The target is a DUF596 domain-containing protein from Archangiaceae.

Target sequence: MNIDKALEDARTSWVKAGADSDIGLWWIADDVRQLKPDASEEEIRRETLRALQPLLSQGLLRAVNLLPGGAYHPWEGSVDEQLARIDSEWARLGRAPDLGDIVWFIGPESQERGRPSSR

Starting nanobody, numbered sequentially along the chain: QVQLVETGGGLVQPGGSLRLSCTASGFTFSDYGMNWVRQAPGKGLEWLSRISKDGKWTKYADSVKGRFTISRDNAKNTLYLQMNSLQPDDTAVYFCARGGAPLDLLLGVQDSWGQGTQVTVSS

Computed backbone of the complex, before any changes:
């Protein structure tokens, strides 16, 4: 299986995880690392952002903060601004993202389940 | 109010096994993926495993892959972690977490996490 196919399979799995519940940046970064085991953390970061761009632009995933009780608070700004924020916060960590670091992603249907009661 | 109660910890010799349980209430358990995390003395939180809401897919940290098995029983609102081949480095407090809870809120959000269950591996 070539790297392009493996990356596409990974992106499909991220969309499924977002539809199931949510998926954290750490998960996506870890999947990219497994595809590129010799890459530096800087390269993993850049490749992760490249993989995320089409998913955010197409609305298949949406960047959120998690709130107490499991509610979602969507990030504001354009996709480019959101990716720049992820890039900056990741660089400041000085390490690989872990569970809960920086950002989570949800699919369109997961947002409805995770929000407080709405009218 | 979301509540998660972890049980099943204890003292075990190296190479031993334990099965942890996490009983959930205050939300529709079957609508959420679930996680296990741990915190060793003097260390930060370490993510261990996740299971999808229907139990059909799982993911494991490399440190536990092949030794730990996550499972769930949605009829009993219970999440499980079967831990085999335990070593002293597995000594920690173990917590379950609903999918999506950020690590930086773990210690400050009492309605998202329980007290945890202590696992001690020593000869």
């Amino acid at each position: 299986m070539n790297i392009d196919k493996a990356l596409e399979d990974a992106r499909t799995s991220w969309v499924k995880a977002g539809a199931d519940s949510d998926i954290g940046l750490w998960w996506i970064a870890d999947d990219v690392r497994q595809l590129k085991p010799d890459a530096s953390e800087e390269e993993i970061r850049r490749e992760t952002l490249r993989a995320l761009q089409p998913l955010l632009s197409q609305g298949l995933l949406r960047a959120v903060n998690l709130l107490p009780g499991g509610a979602y608070h969507p990030w504001e700004g354009s996709v480019d601004e959101q990716l720049a924020r992820i890039d900056s916060e990741w660089a400041r960590l000085g390490r690989a993202p872990d569970l809960g670091d920086i950002v989570w992603f949800i699919g369109p249907e997961s947002q409805e389940r995770g929000r407080p009661s709405s009218r | 109010q979301v509540q998660l109660v972890e049980t099943g910890g204890g003292l075990v010799q190296p190479g031993g096994s334990l099965r942890l349980s996490c009983t959930a209430s205050g939300f529709t358990f079957s609508d959420y993926g679930m996680n296990w995390v741990r915190q060793a003395p003097g260390k930060g939180l370490e993510w261990l495993s996740r299971i999808s809401k229907d139990g059909k897919w799982t993911k494991y940290a490399d440190s536990v892959k092949g030794r730990f098995t996550i499972s769930r029983d949605n009829a009993k609102n219970t999440l499980y972690l079967q831990m085999n081949s335990l070593q002293p480095d597995d000594t920690a407090v173990y917590f379950c977490a609903r999918g999506g809870a950020p690590l930086d809120l773990l210690l400050g959000v009492q309605d998202s996490w329980g007290q945890g269950t202590q696992v001690t591996v020593s000869s």

All structures and changes in binding described here are computed predictions, not laboratory measurements.

Q: What does Gly100→Ile, in the binder's CDR3, do to the starting design?

A: It is expected to reduce affinity. The glycine backbone hydrogen-bonds to target Asp22, whereas the mutant has no reliable predicted placement. A branched side chain may crowd this spot or disfavor the backbone shape the bond needs.

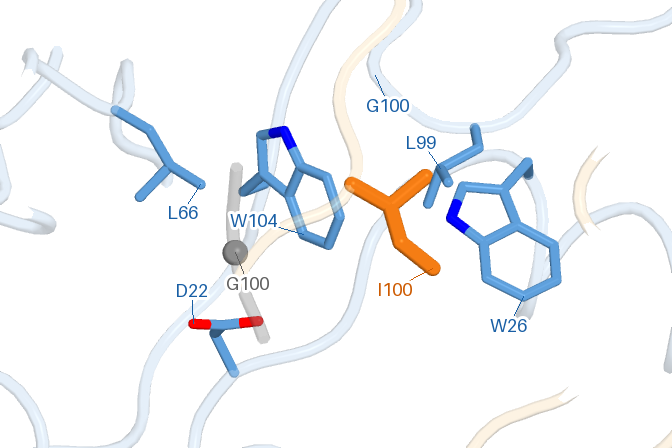
Gly100→Ile overlaid on the earlier pose, with the old residue gray, the new one orange and target residues, including Asp22, Trp26 and Trp104, blue. Dashes in these pictures mark polar contacts in a single prediction; some don't hold up in repeat predictions, and the text doesn't count them.

Q: What about reversing a charge in CDR1 with Asp31→Lys?

A: Lower affinity is predicted. Asp31 only grazes target Asp20 and Arg113, and with lysine the binding geometry becomes uncertain. Repulsion from Arg113 is possible, but such faint contacts explain little.

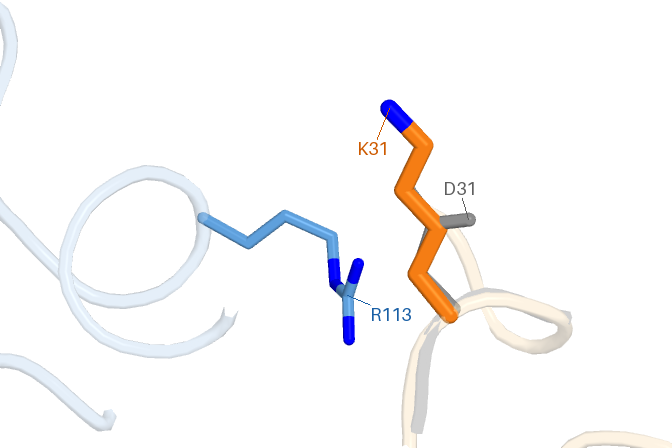
Asp31→Lys overlaid on the earlier pose, beside target Arg113.

Q: How does Lys53→Arg, which preserves a charge in CDR2, fare?

A: The swap is expected to reduce affinity. Lys53 rests against target Asp20 and hydrogen-bonds to it through the backbone, close to the target's positive Arg113. The mutant cannot be placed with confidence, perhaps because arginine's broader charged group is harder to accommodate beside another arginine.

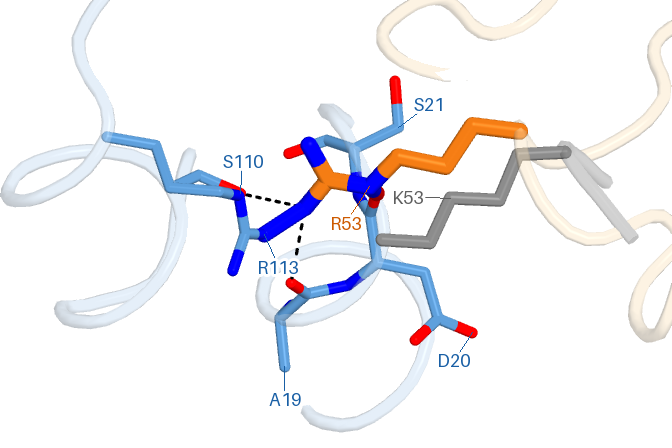
Lys53→Arg with target Asp20, Ser21 and Arg113.

Q: What happens with Gly99→Met in CDR3?

A: Predicted affinity falls. Gly99 lightly touches target Ser21 and Asp22, and methionine leaves the complex without a dependable model. There may be too little room for a long side chain.

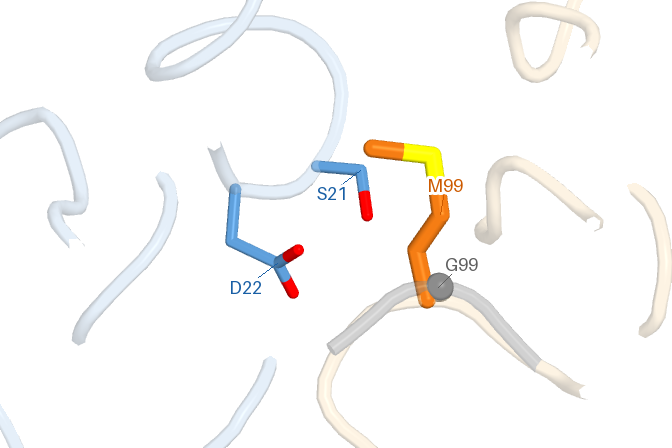
Gly99→Met overlaid on the earlier pose, near target Ser21 and Asp22.

Q: And an aromatic ring at that position, Gly99→Phe?

A: This too is expected to reduce affinity, so the starting design remains the running best. Glycine's light contacts again give way to an uncertain pose, consistent with a limit on size.

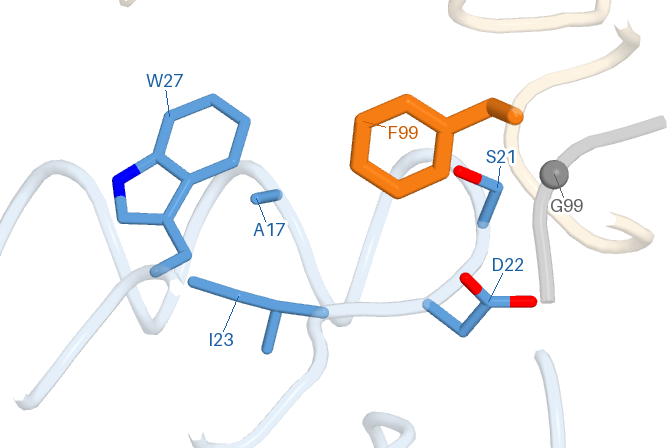
Gly99→Phe with target Ser21, Asp22 and Trp27.

Q: Farther along CDR3, what comes of Pro102→Leu?

A: It is expected to enhance affinity, and the mutant becomes the running best. Proline brushes target Trp104, while leucine brushes both Trp104 and Leu99. Binder Leu103 also gains contact with target Leu67, and binder Asp104 with target Pro68. Removing proline's backbone constraint may let the loop settle onto this nonpolar surface.

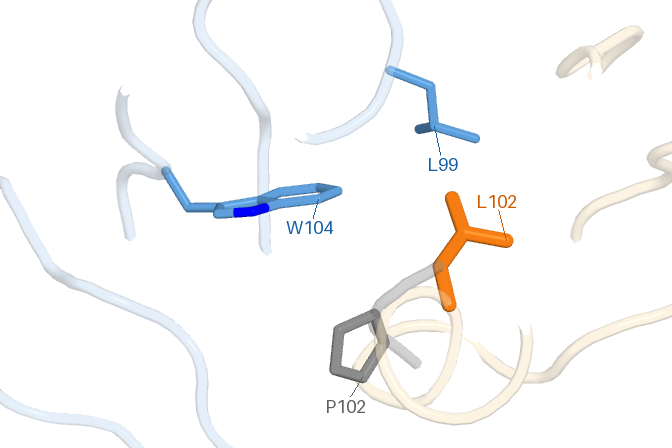
Pro102→Leu near target Leu99 and Trp104, with the old binder overlaid on the new pose.

Q: With Leu102 in place, what does Trp57→Phe do in CDR2?

A: Predicted affinity is about unchanged, and tryptophan stays. Trp57 lies against target Ala17 and Trp27, whereas phenylalanine meets Ser13 and Lys16, and binder Lys59 picks up target Asp30. The new contacts seem to compensate for the old.

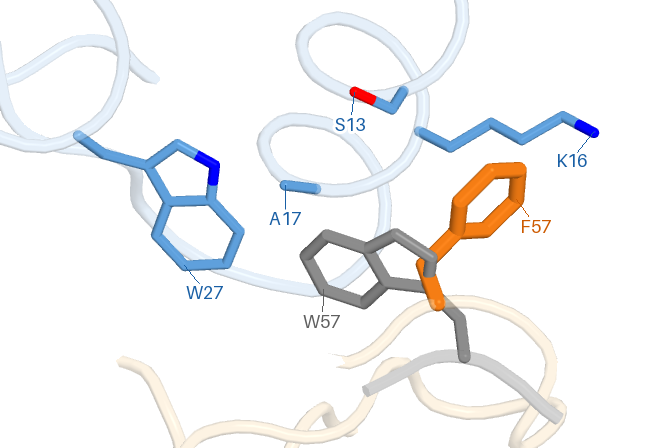
Trp57→Phe with target Ser13, Lys16, Ala17 and Trp27.

Q: Suppose CDR3 loses a charge through Asp104→Leu?

A: The mutation is expected to reduce affinity and is dropped. Aspartate sits against target Pro68 and hydrogen-bonds to the backbone of Gly69. Leucine touches Pro68, Gly69 and Gly70, but its side chain cannot hydrogen-bond, and the wider contact apparently does not make up for losing a small polar group.

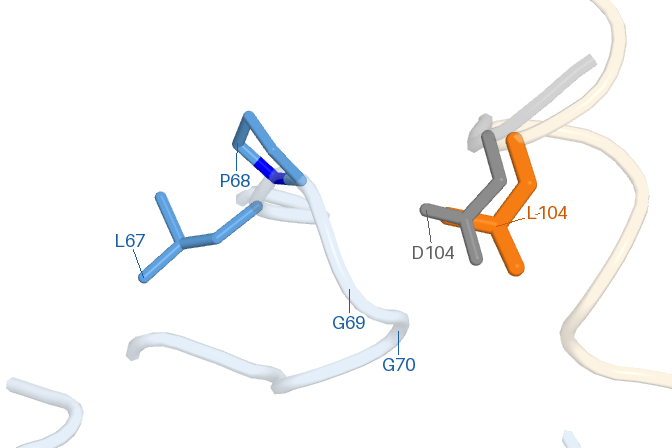
Asp104→Leu beside target Pro68, Gly69 and Gly70.

Q: Where does Gly99→Ser leave the design?

A: Higher affinity is predicted, and Ser99 joins the running best. Serine keeps the light contacts with target Ser21 and Asp22 and also grazes Asp20. Binder Arg50 gains target Ala17 but loses its hydrogen bond to Ser21, while binder Leu103 leaves target Leu67 and binder Asp104 loses its bond to target Gly69. These contacts do not readily explain the gain, though serine may fit where methionine and phenylalanine cannot.

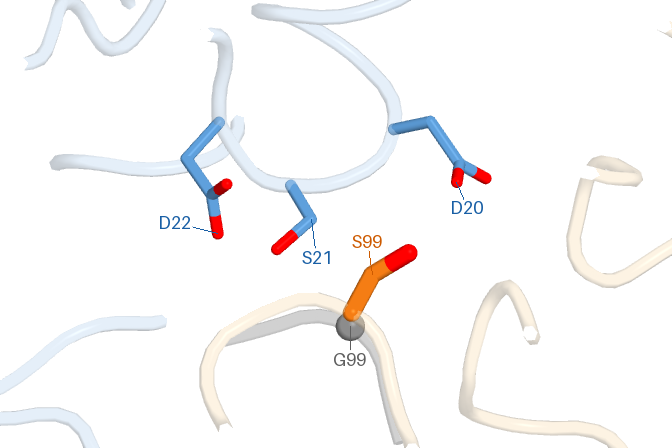
Gly99→Ser with target Asp20, Ser21 and Asp22.

Q: What would you expect from Asp104→Tyr in CDR3?

A: Modelled affinity declines, so aspartate stays. Here Asp104 simply rests on target Pro68. Tyrosine contacts Leu66, Leu67 and Pro68 and hydrogen-bonds to the backbones of both leucines, while binder Arg50 regains its bond to target Ser21. The richer contacts leave the decline unexplained, although both replacements tried here add bulk and remove a negative charge.

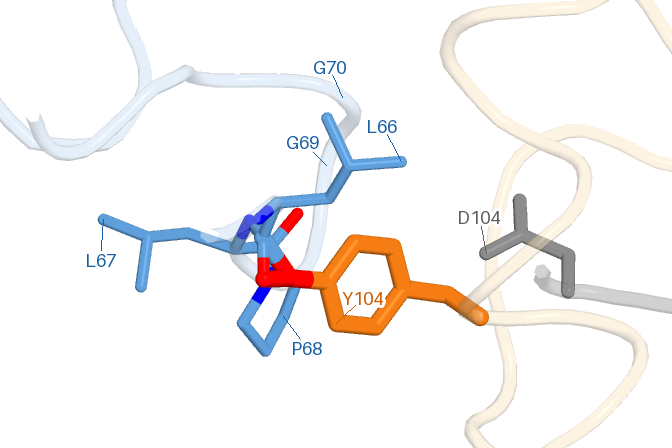
Asp104→Tyr with target Leu66, Leu67 and Pro68.

Q: Back in CDR2, what is the effect of Lys59→Trp?

A: It is expected to enhance affinity and is carried forward. Lysine touches target Trp27 and forms a salt bridge with target Asp31. Tryptophan gives up that bridge but lies against Lys16, Ala17 and Trp27 and hydrogen-bonds to Ser13, including its backbone. A broad ring with a hydrogen-bond donor appears to suit this helical surface.

Elsewhere in the binder, Leu103 and Asp104 recover their lost contacts, Arg50 and Trp57 stop packing against target Ala17, and Arg50 loses a salt bridge to target Asp20.

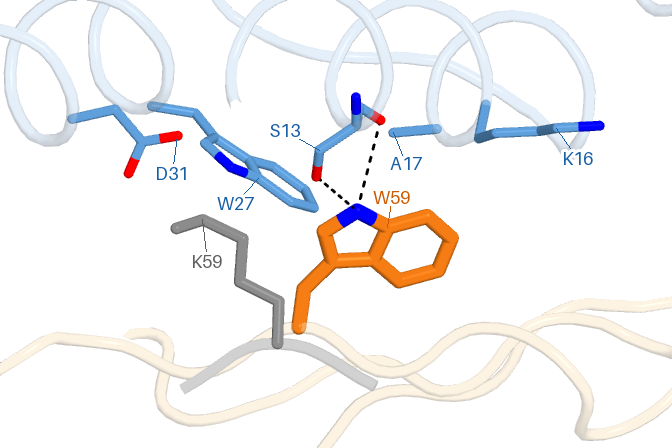
Lys59→Trp with target Ser13, Lys16, Ala17, Trp27 and Asp31.

Q: How does a flexible nonpolar side chain compare, in Trp59→Met?

A: A large reduction in affinity is expected. Methionine keeps only target Trp27, losing Lys16, Ala17 and the bonds to Ser13. Binder Arg50 regains its links to target Asp20 and Ser21, and binder Trp57 returns to target Ala17, but these apparently cannot compensate.

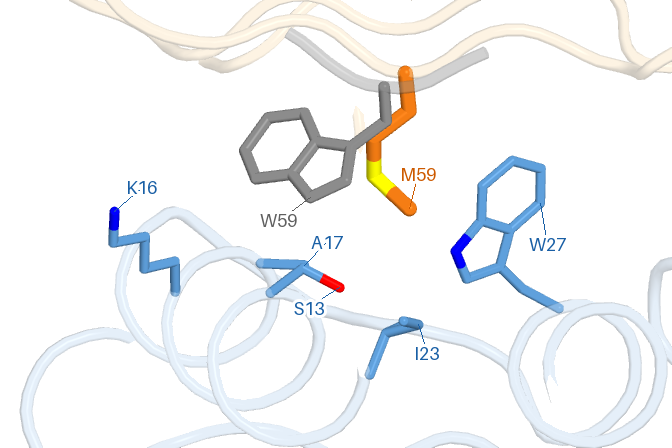
Trp59→Met with target Ser13, Lys16, Ala17 and Trp27.

Q: What follows from Arg50→Trp, also in CDR2?

A: Predicted affinity drops sharply. Arginine forms a salt bridge with target Asp22, hydrogen-bonds to the backbones of Ala17 and Asp22, and leans on Trp27. The mutant has no trustworthy pose, plausibly because a neutral, rigid ring cannot reproduce that polar network.

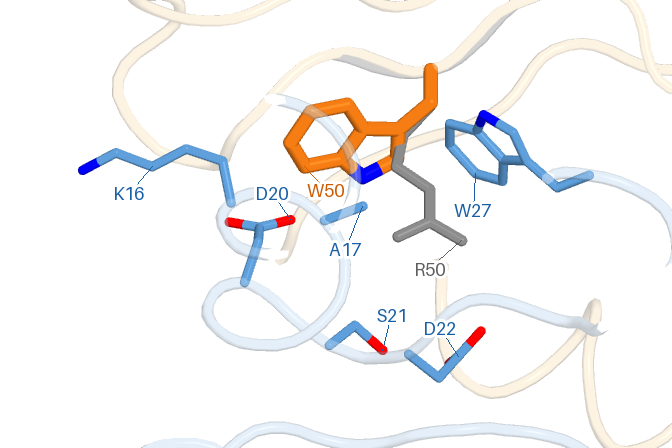
Arg50→Trp overlaid on the earlier pose, with target Ala17, Asp22 and Trp27.

Q: What about a different aromatic ring through Trp59→His?

A: It is expected to reduce affinity greatly. Tryptophan spans target Ser13, Lys16, Ala17 and Trp27, whereas the histidine mutant cannot be positioned reliably. Histidine can hydrogen-bond too, but may be too small and polar to cover this patch.

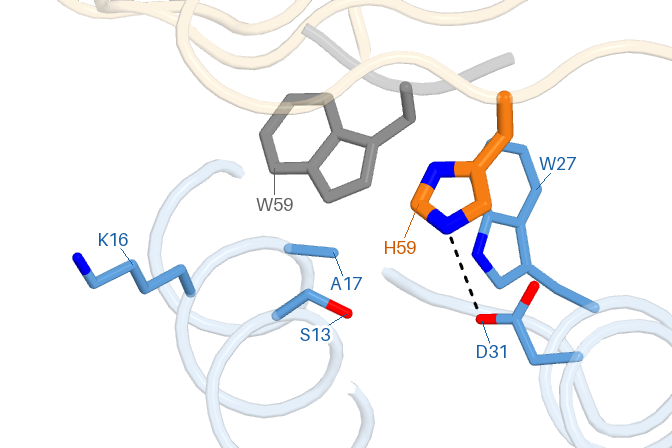
Trp59→His with target Ser13, Lys16, Ala17 and Trp27.

Q: How does the design respond to Ala101→Leu in CDR3?

A: Enhanced affinity is expected, making this mutant the running best. Alanine has no steady contact with the target, while leucine reaches target Gly69. The longer side chain probably covers loop surface that alanine leaves open.

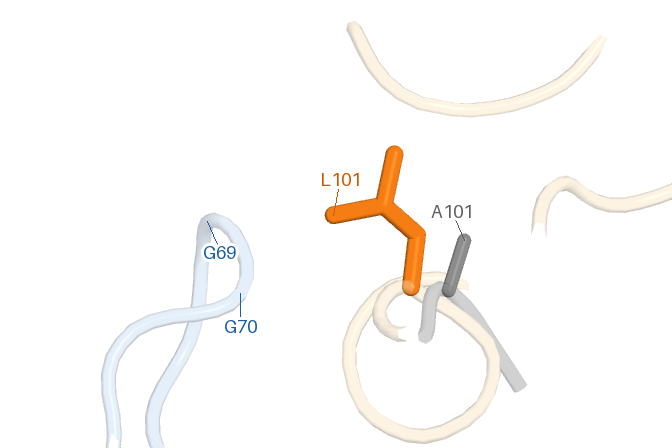
Ala101→Leu beside target Gly69 and Gly70.

Q: What does the charge reversal Lys56→Asp do in CDR2?

A: Affinity is expected to stay about the same, and Lys56 is retained. Neither residue makes a lasting contact with the target, which probably explains the tolerance. Binder Trp57 gains contact with target Thr12, to no evident benefit.

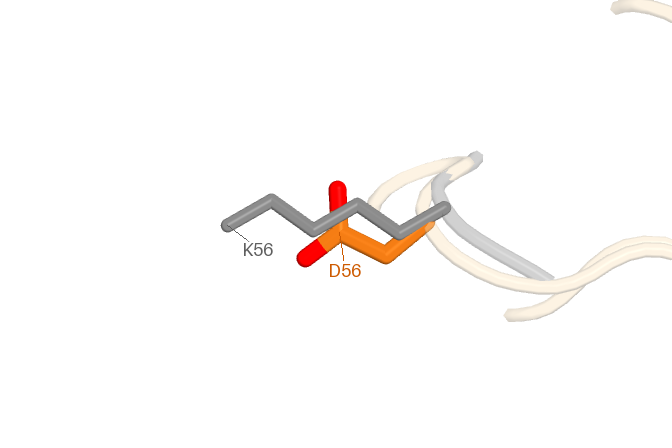
Lys56→Asp, with no target residue near enough to draw.

Q: What if Trp59→Thr puts a hydroxyl group in CDR2?

A: The predicted loss of affinity is large. Threonine touches target Trp27 but loses the Ser13 hydrogen bond and the packing against Lys16 and Ala17. It seems too short to span them.

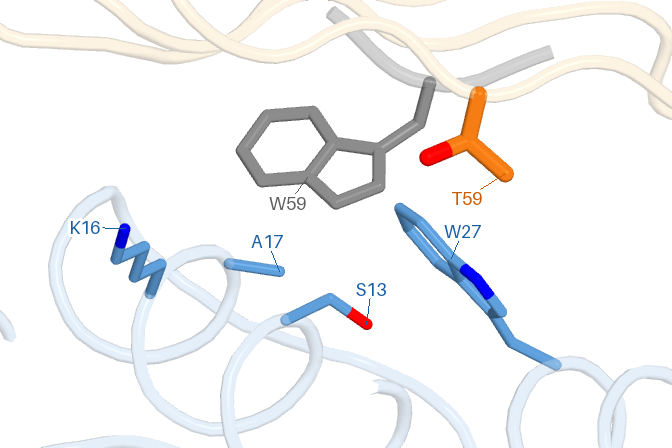
Trp59→Thr with target Ser13, Lys16, Ala17 and Trp27.

Q: And a branched hydrocarbon there, Trp59→Leu?

A: This is expected to reduce affinity steeply, and Trp59 stays. Leucine likewise keeps only target Trp27, suggesting that hydrophobicity alone cannot replace tryptophan's reach and hydrogen bond.

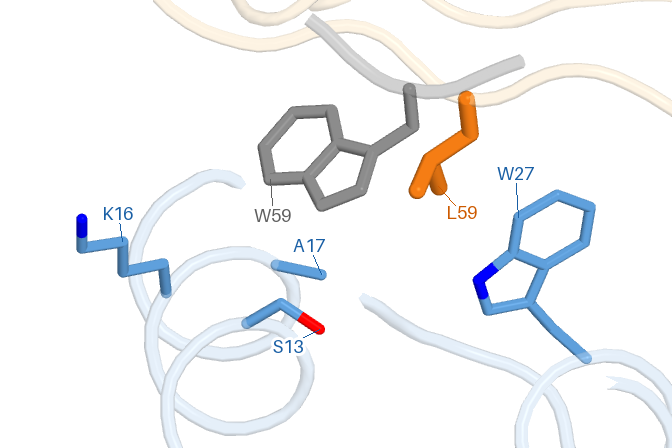
Trp59→Leu with target Ser13, Lys16, Ala17 and Trp27.

The best design overall carries Lys59→Trp/Gly99→Ser/Ala101→Leu/Pro102→Leu. Its interface is modelled with confidence, and its predicted binding is far stronger than that of the start.

Final sequence: QVQLVETGGGLVQPGGSLRLSCTASGFTFSDYGMNWVRQAPGKGLEWLSRISKDGKWTWYADSVKGRFTISRDNAKNTLYLQMNSLQPDDTAVYFCARSGLLLDLLLGVQDSWGQGTQVTVSS

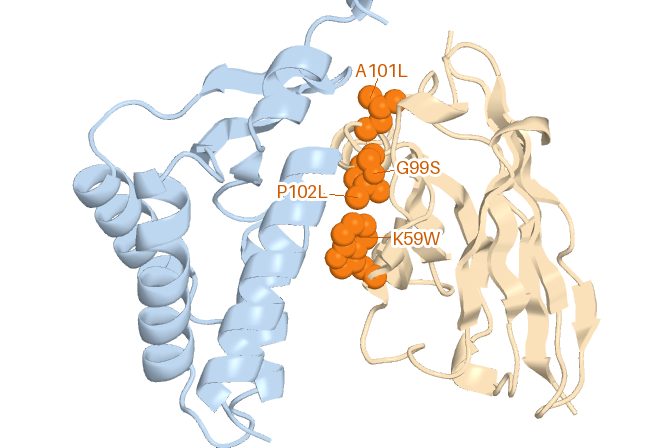
The final complex, with the target pale blue, the binder pale orange and the side chains that differ from the start as orange spheres.

For this target, the predictions favor two anchors in the binder's CDR2. Arginine at 50 pairs with target Asp22, and tryptophan at 59 bonds to target Ser13 while covering Lys16 and Ala17. Both meet target Trp27, as does the binder's framework Trp47. Lysine is preferred to arginine at binder position 53, whereas 57 accepts either aromatic residue tried and 56 accepts either charge.

In CDR3, they favor small residues, Ser99 and Gly100, beside target Ser21 and Asp22. Leucines follow: binder Leu101 meets target Gly69, Leu102 meets Trp104, Leu103 meets Leu66 and Leu67, and Leu106 meets Leu99. Among them, binder Asp104 supplies a hydrogen bond to the backbone of target Gly69. The predictions disfavor bulk at binder positions 99 and 100, lysine at 31, leucine or tyrosine at 104 and, most strongly, the replacements tried for Arg50 and Trp59.